The target was a phosphopantetheine-binding protein from an unclassified Nocardia: MYEAQDESVAAAADRWTIEDLRNAAAKALGFATWSLPDDADLFEHGLDSLRMMRLAGALRAGGYDVPLRVLAETPTLAAWFEIIRESGEQR

The starting nanobody, numbered sequentially along its chain, was: EVQLAESGGGLVEPGGSLRLSCAASGRISRIFVMGWGRQAPGKQRELVATISSDGETAYVDSVKGRFTISRDNAKNTVYLQMNSLKPEDTAVYYCNALVRLRGGSVDDSWGQGTQVTVSS

Predicted structure:
């Protein structure tokens, strides 16, 4: 007899969480897992223009059209998550 | 599904030029980023050049001033013009595309690669 599985374990629904952003950043930077503080300066941790371009593309794919210059001005996950929250609030 | 068709690799002498092409096809509704990576013998794959849907470009430092990425939006095609080639540029070059498919899913695909060999 099969027991019902909990089917509420879901991928990100409509809006990104901070964990979604961490996962996208980890992929762009080539990390297996994210372990940096959210206020770490990502240019000191391997971010460059190539990786930032790919991350901006991932954000667009998630529904967040953030210009590269805005990401570069405050290169931390904390700042980027605030931008994402504000972008979605104006949609 | 996305198919990435690379072409333009070959054997060239140091100082020579090659032009790589990559055409993206499939049920694509939007392209977010296209680009090129390369993998030299005994090394990990590295990103070389990217171009966004808005036409912004980025390059790894070792190719700046020598390589130029460009695109033809009508054909979903990107090009890599490689000038002043050095033996250190010898690698398999892979096309990459981040796209949305018509079903709404996002696909981050790499091509099968084209060999570039720079030797005297």
């Amino acid at each position: 007899m099969y027991e019902a599985q909990d089917e509420s374990v879901a991928a990100a629904a409509d809006r990104w969480t901070i964990e979604d952003l961490r996962n996208a950043a980890a992929k762009a930077l080539g990390f297996a897992t994210w372990s940096l503080p959210d206020d770490a300066d990502l240019f000191e941790h391997g971010l460059d223009s190539l990786r930032m371009m790919r991350l901006a593309g991932a954000l667009r794919a998630g529904g967040y059209d953030v210009p590269l210059r805005v990401l570069a001005e405050t290169p931390t996950l904390a700042a980027w998550f605030e931008i994402i929250r504000e972008s979605g609030e104006q949609r | 599904e996305v198919q990435l068709a690379e072409s333009g690799g070959g054997l060239v002498e140091p100082g020579g030029s090659l032009r790589l092409s990559c055409a993206a096809s499939g049920r694509i509704s939007r392209i977010f980023v296209m680009g090129w990576g390369r993998q030299a013998p005994g090394k990990q794959r590295e990103l070389v050049a990217t171009i966004s849907s808005d036409g912004e470009t980025a390059y790894v430092d070792s190719v700046k001033g020598r390589f130029t990425i460009s695109r033809d939006n009508a054909k979903n095609t990107v090009y890599l013009q490689m000038n002043s080639l050095k033996p250190e540029d010898t690698a398999v070059y892979y096309c990459n595309a981040l796209v949305r498919l018509r079903g709404g899913s996002v696909d981050d695909s790499w091509g099968q690669g084209t060999q570039v060999t720079v030797s005297s």

Every structure and binding effect here was predicted by computation, and none was measured.

The first variant changed Leu98 to Met in the binder's CDR3, and with this mutation it was predicted to bind better. Leucine had rested against target Gly57, whereas methionine lay against target Lys27, Ala28 and Arg54, perhaps because its longer, flexible chain could reach between the helices. The whole pose shifted: binder Ser53 lost its hydrogen bond to target Arg60, and the backbone of binder Gly104 gained one to target Trp16. This variant became the parent, the design on which further mutations were made.

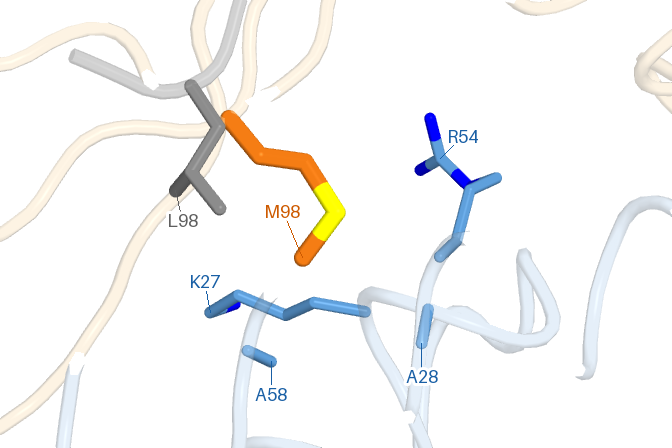
Leu98 to Met, with the old binder laid onto the new pose, the old side chain gray, the new one orange, and target Lys27, Ala28, Arg54 and Ala58 blue. Each close-up shows one of several predicted models, with close polar atoms joined by dashes; the description keeps to bonds found in a majority of the models.

Swapping Ser52 to Ile in CDR2 and Met98 to Phe left a far weaker predicted binder, so the parent stayed. Ser52 had only grazed target Met53, while Met98 had sat against target Lys27, Ala28 and Arg54. The variant could not be placed reliably on the target, so contacts could not show which mutation was responsible.

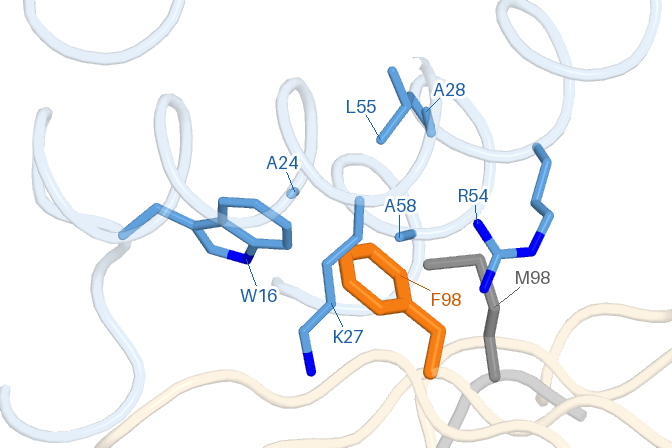
Met98 to Phe, with target residues including Lys27, Ala28 and Arg54.

The computed effect of Ala58 to Asn in CDR2, with Gly104 to Ala in CDR3, was weaker binding. Binder Ala58 had touched target Leu50; asparagine kept that contact, reached Met53 and hydrogen-bonded to Ser49. Ala104 leaned on target Trp16 and Asp20 but lacked glycine's backbone hydrogen bond to Trp16. The loop may have needed glycine's flexibility, though neither mutation was tested alone. Both were dropped.

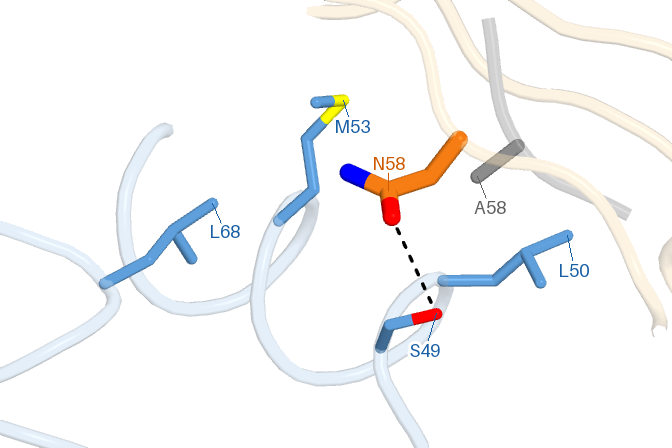
Binder Ala58 to Asn, beside target Ser49, Leu50, Met53 and Leu68.

When Arg30 went to Ser in CDR1 and Gly103 to Ala in CDR3, the nanobody was expected to bind better, and it became the parent. The old residues had merely brushed target Asp6 and Asp14, respectively, and the new ones made no lasting contact. The contacts did not explain this gain.

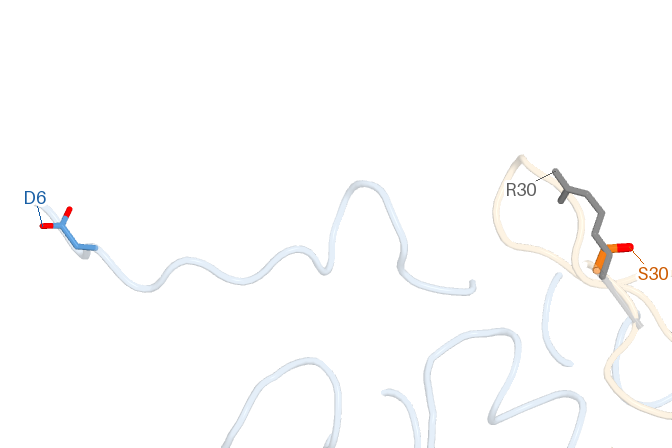
Arg30 to Ser, shown with target Asp6.

Changing Glu56 to Asp in CDR2 and Asp108 to Thr in CDR3 gave a much weaker binder in the model, and was not kept. Glu56 had scarcely met target Met53, and Asp108 had lain against target Lys27. No dependable pose emerged. Removing a negative charge beside that lysine was a plausible cause, but the shortening at position 56 could not be excluded.

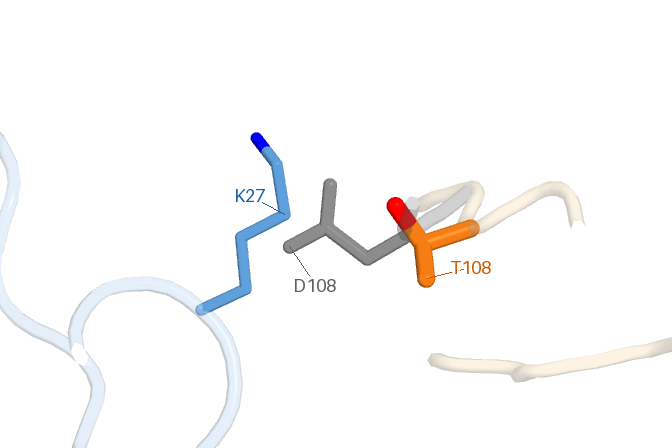
Asp108 to Thr near target Lys27, with the variant laid onto the parent's pose.

The predicted effect of Phe32 to Leu in CDR1, with Met98 to Ile, was far weaker binding, and the parent stood. Phe32 had covered target Gly57, Ala58 and Ala61, next to the patch held by Met98. Isoleucine, branched close to the backbone, might have fitted that patch poorly, but without a trustworthy pose this remained a guess.

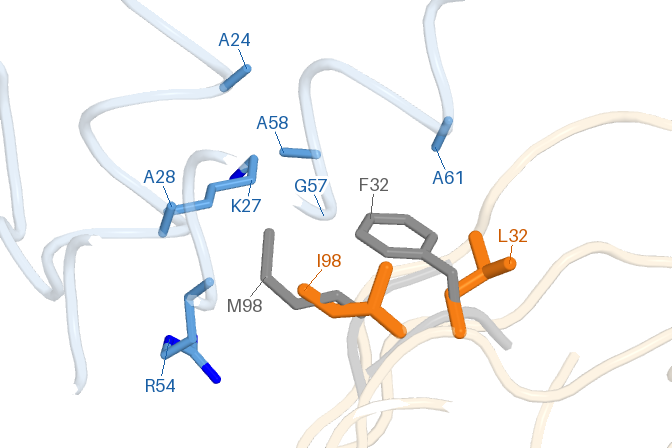
Phe32 to Leu and Met98 to Ile, laid onto the parent's pose, with target residues including Lys27, Arg54, Gly57 and Ala61.

With Phe32 to Ile and, in CDR3, Asn96 to Thr, the nanobody was predicted to bind far worse, and both mutations were discarded. Ile32 still touched target Gly57 and Ala61, though no longer Ala58. Asn96 had hydrogen-bonded to target Arg54, whereas threonine found no steady partner, and binder Leu47 also lost contact with that arginine. The loosened hold on Arg54 seemed a likely contributor.

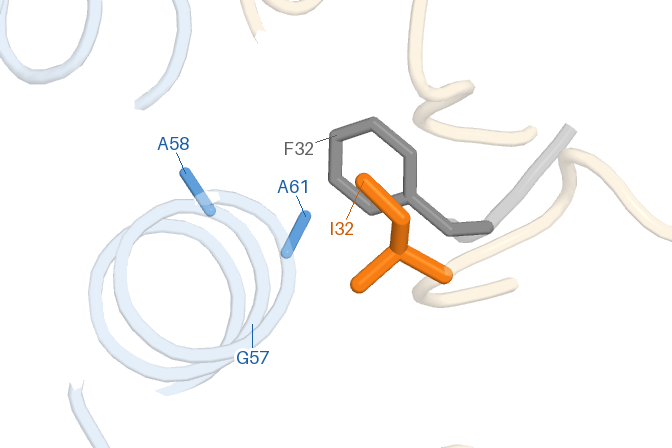
Phe32 to Ile, facing target Gly57, Ala58 and Ala61.

Swapping Phe32 to Thr alone produced a stronger predicted binder and a new parent. Of the ring's partners, threonine retained only target Gly57. Elsewhere, binder Ser52 settled against target Met53, binder Ala58 reached target Ser49, and Met98 traded target Lys27 for target Ala58, while some other contacts lapsed. A smaller side chain may have let the binder seat more comfortably. Since the ring proved dispensable, suspicion for the preceding loss fell more on Asn96 to Thr.

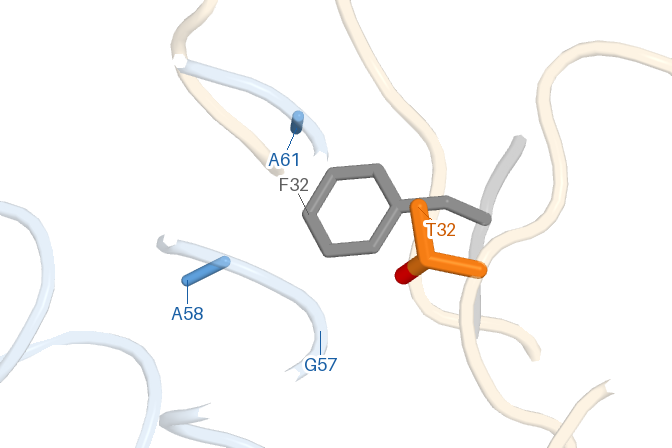
Phe32 to Thr, facing target Gly57, Ala58 and Ala61.

The modelled effect of Thr50 to Ile in CDR2, with Gly104 to Arg, was weaker binding, so neither was kept. Ile50 added target Met53 to threonine's contact with Leu50. Gly104 had made a backbone hydrogen bond to target Gly62; arginine instead formed a salt bridge with target Asp20, hydrogen-bonded to the backbone of Ala13 and Arg15, and lay along Asp14 and Trp16. These new contacts may not have repaid the cost of rearranging the loop, or of binder Ser52 and Ala58 losing target Met53 and Ser49.

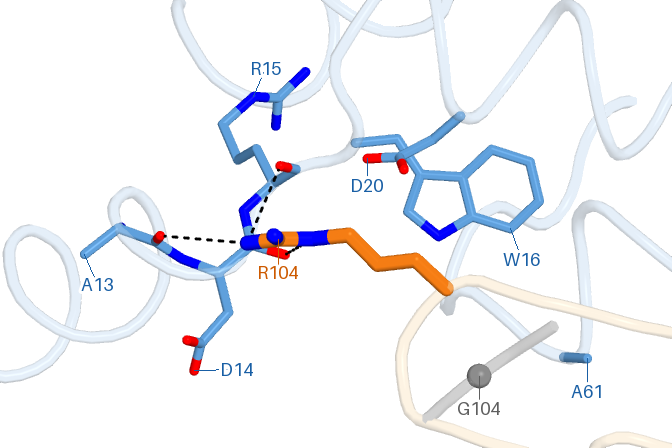
Gly104 to Arg, with target residues including Ala13, Arg15, Trp16 and Asp20.

When Met98 went to Tyr and Arg100 to Tyr, both in CDR3, the nanobody was computed to bind better, and the pair was carried forward. Methionine had been touching target Arg54 and Ala58; Tyr98 lay against target Lys27 and Arg54 and hydrogen-bonded to the backbone of Ala28. Tyr100 extended arginine's contact with target Ala61 to Gly62, and binder Ala103 now met target Trp16 and Asp20. Flat rings suit both the long stems of basic side chains and surfaces made of small residues, so either tyrosine could have helped.

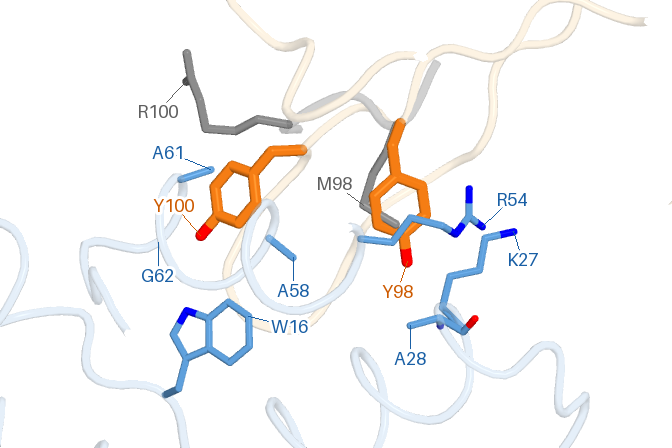
Met98 to Tyr and Arg100 to Tyr, with target residues including Lys27, Ala28, Arg54, Ala61 and Gly62.

Changing Tyr59 to Met in CDR2 and Tyr98 to Phe gave a stronger modelled binder, which became the parent. Position 59 only skimmed target Ser49 and Leu50, before and after. Phe98 gave up the hydrogen bond but nestled against target Lys27, Ala28 and Arg54, suggesting that the ring mattered more than the hydroxyl. Binder Val60 also gained target Leu50, and Val106 gained target Ala24. With phenylalanine accepted here, Ser52 to Ile looked the likelier culprit in the second variant, although that parent was different.

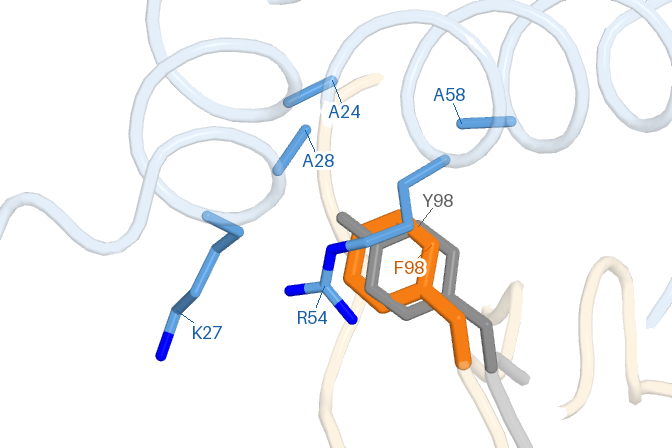
Tyr98 to Phe, among target Ala24, Lys27, Ala28, Arg54 and Ala58.

The expected effect of Ser30 to Asp with Asn96 to Arg was far weaker binding, and the parent was retained. Ser30 had no stable contact, while Asn96 had hydrogen-bonded to target Arg54. No reliable pose was found, but the mutation would presumably have put a bulky positive side chain beside that positive arginine.

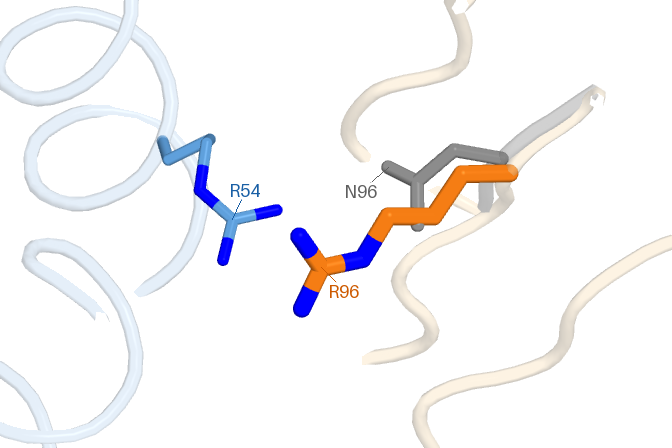
Asn96 to Arg near target Arg54, with the variant laid onto the parent's pose.

With Ser29 to Asn in CDR1 and Phe98 to Ser, the nanobody was predicted to bind worse, and it was set aside. Position 29 made no lasting contact in either form. Ser98 hydrogen-bonded to target Arg54 but surrendered the ring's packing against Lys27, Ala28 and Arg54, probably a poor exchange.

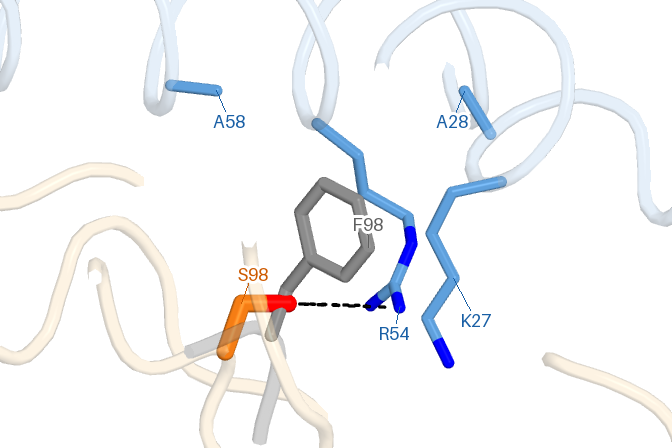
Phe98 to Ser, with target Lys27, Ala28, Arg54 and Ala58.

Swapping Leu101 to Ser in CDR3 left an about equally good binder by prediction, and the parent stayed. Neither residue engaged the target steadily, which likely explained the tolerance.

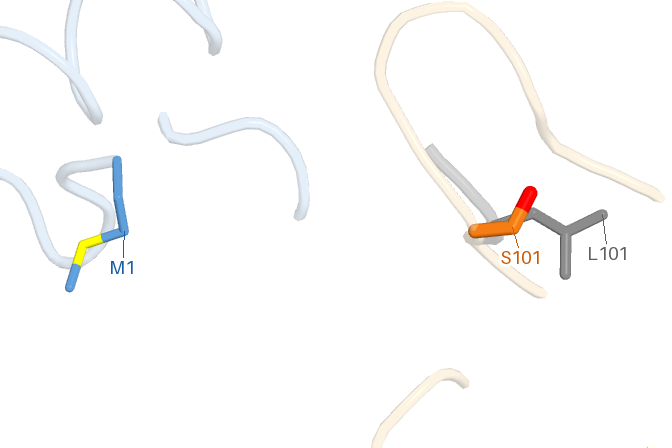
Leu101 to Ser, shown with target Met1.

The computed effect of Thr32 to Val, with Asp54 to Gln in CDR2, was little change in binding, and neither was adopted. Valine, similar in shape to threonine, kept the contact with target Gly57. Gln54 barely reached target Arg60, where aspartate had formed a salt bridge. That bridge apparently contributed little, unless valine offset its loss.

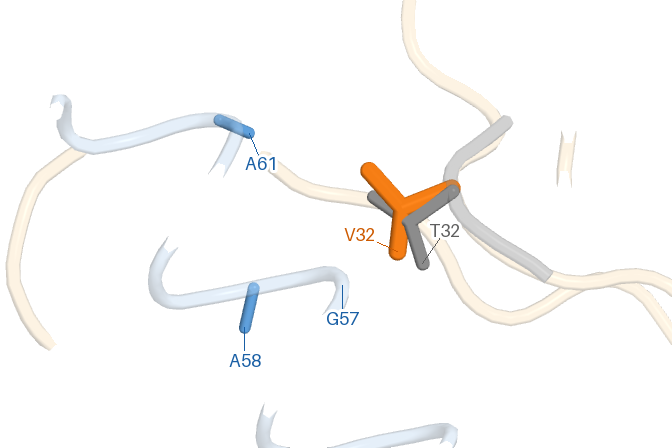
Thr32 to Val, facing target Gly57, Ala58 and Ala61.

When Ile51 went to Leu in CDR2 and Gly104 to Tyr, the nanobody was expected to bind worse. Position 51 hardly touched target Met53 either way. Glycine had made only glancing contacts, whereas Tyr104 pressed against target Asp14, Trp16 and Asp20 and hydrogen-bonded to the backbone of Ala13 and Asp14. Binder Ala103 lost target Trp16 and Asp20, so the ring may have displaced a useful neighbour. The parent was kept.

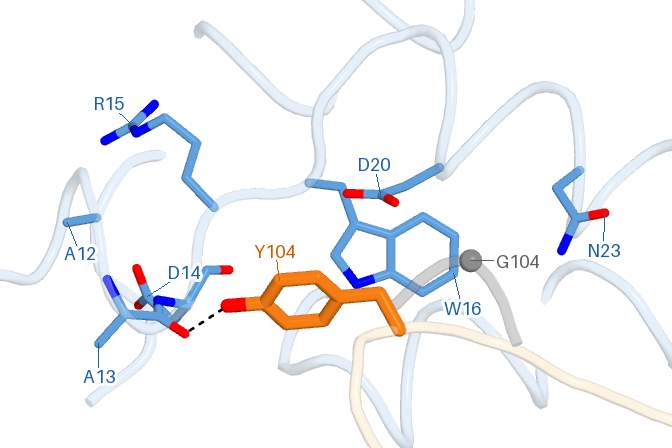
Gly104 to Tyr, with target residues including Ala13, Asp14, Trp16 and Asp20.

The best design overall carried Arg30 to Ser, Phe32 to Thr, Tyr59 to Met, Leu98 to Phe, Arg100 to Tyr and Gly103 to Ala. It had a confidently modelled interface and was predicted to bind far better than the starting nanobody. Its sequence was: EVQLAESGGGLVEPGGSLRLSCAASGRISSITVMGWGRQAPGKQRELVATISSDGETAMVDSVKGRFTISRDNAKNTVYLQMNSLKPEDTAVYYCNAFVYLRAGSVDDSWGQGTQVTVSS

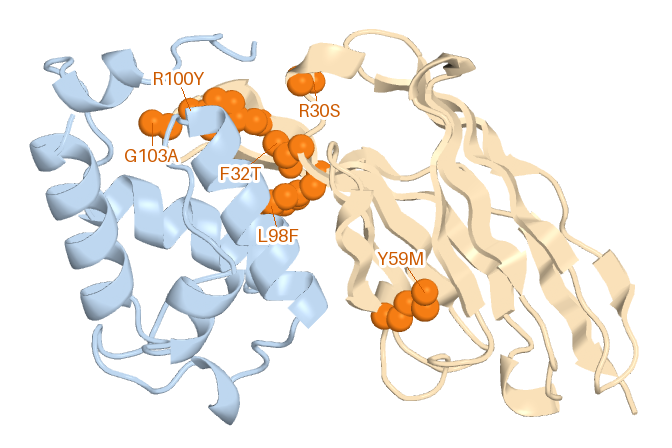
The whole final complex, with the target pale blue, the binder pale orange and the side chains that differ from the start as orange spheres.

The predictions favored a binder that surrounded target Arg54, with a hydrogen bond from Asn96, a salt bridge from Asp108, packing from Val33 and Leu47, and an aromatic ring at 98 that also covered target Lys27 and Ala28. Nearby, binder Asp107 paired with target Lys27, Tyr100 lay over target Trp16, Ala61 and Gly62, and Ala103 met target Trp16 and Asp20. A compact threonine or valine at 32 suited target Gly57, while the binder's modest side chains at 50, 52, 58 and 60 covered target Ser49, Leu50 and Met53.

The predictions argued against replacing binder Asn96 or Asp108, shrinking 98 to serine, enlarging Ser52 to isoleucine, or giving Gly104 a side chain, although each warning came from paired mutations. They favored preserving the fit around target Arg54 over reaching for extra contacts at the edge of the interface.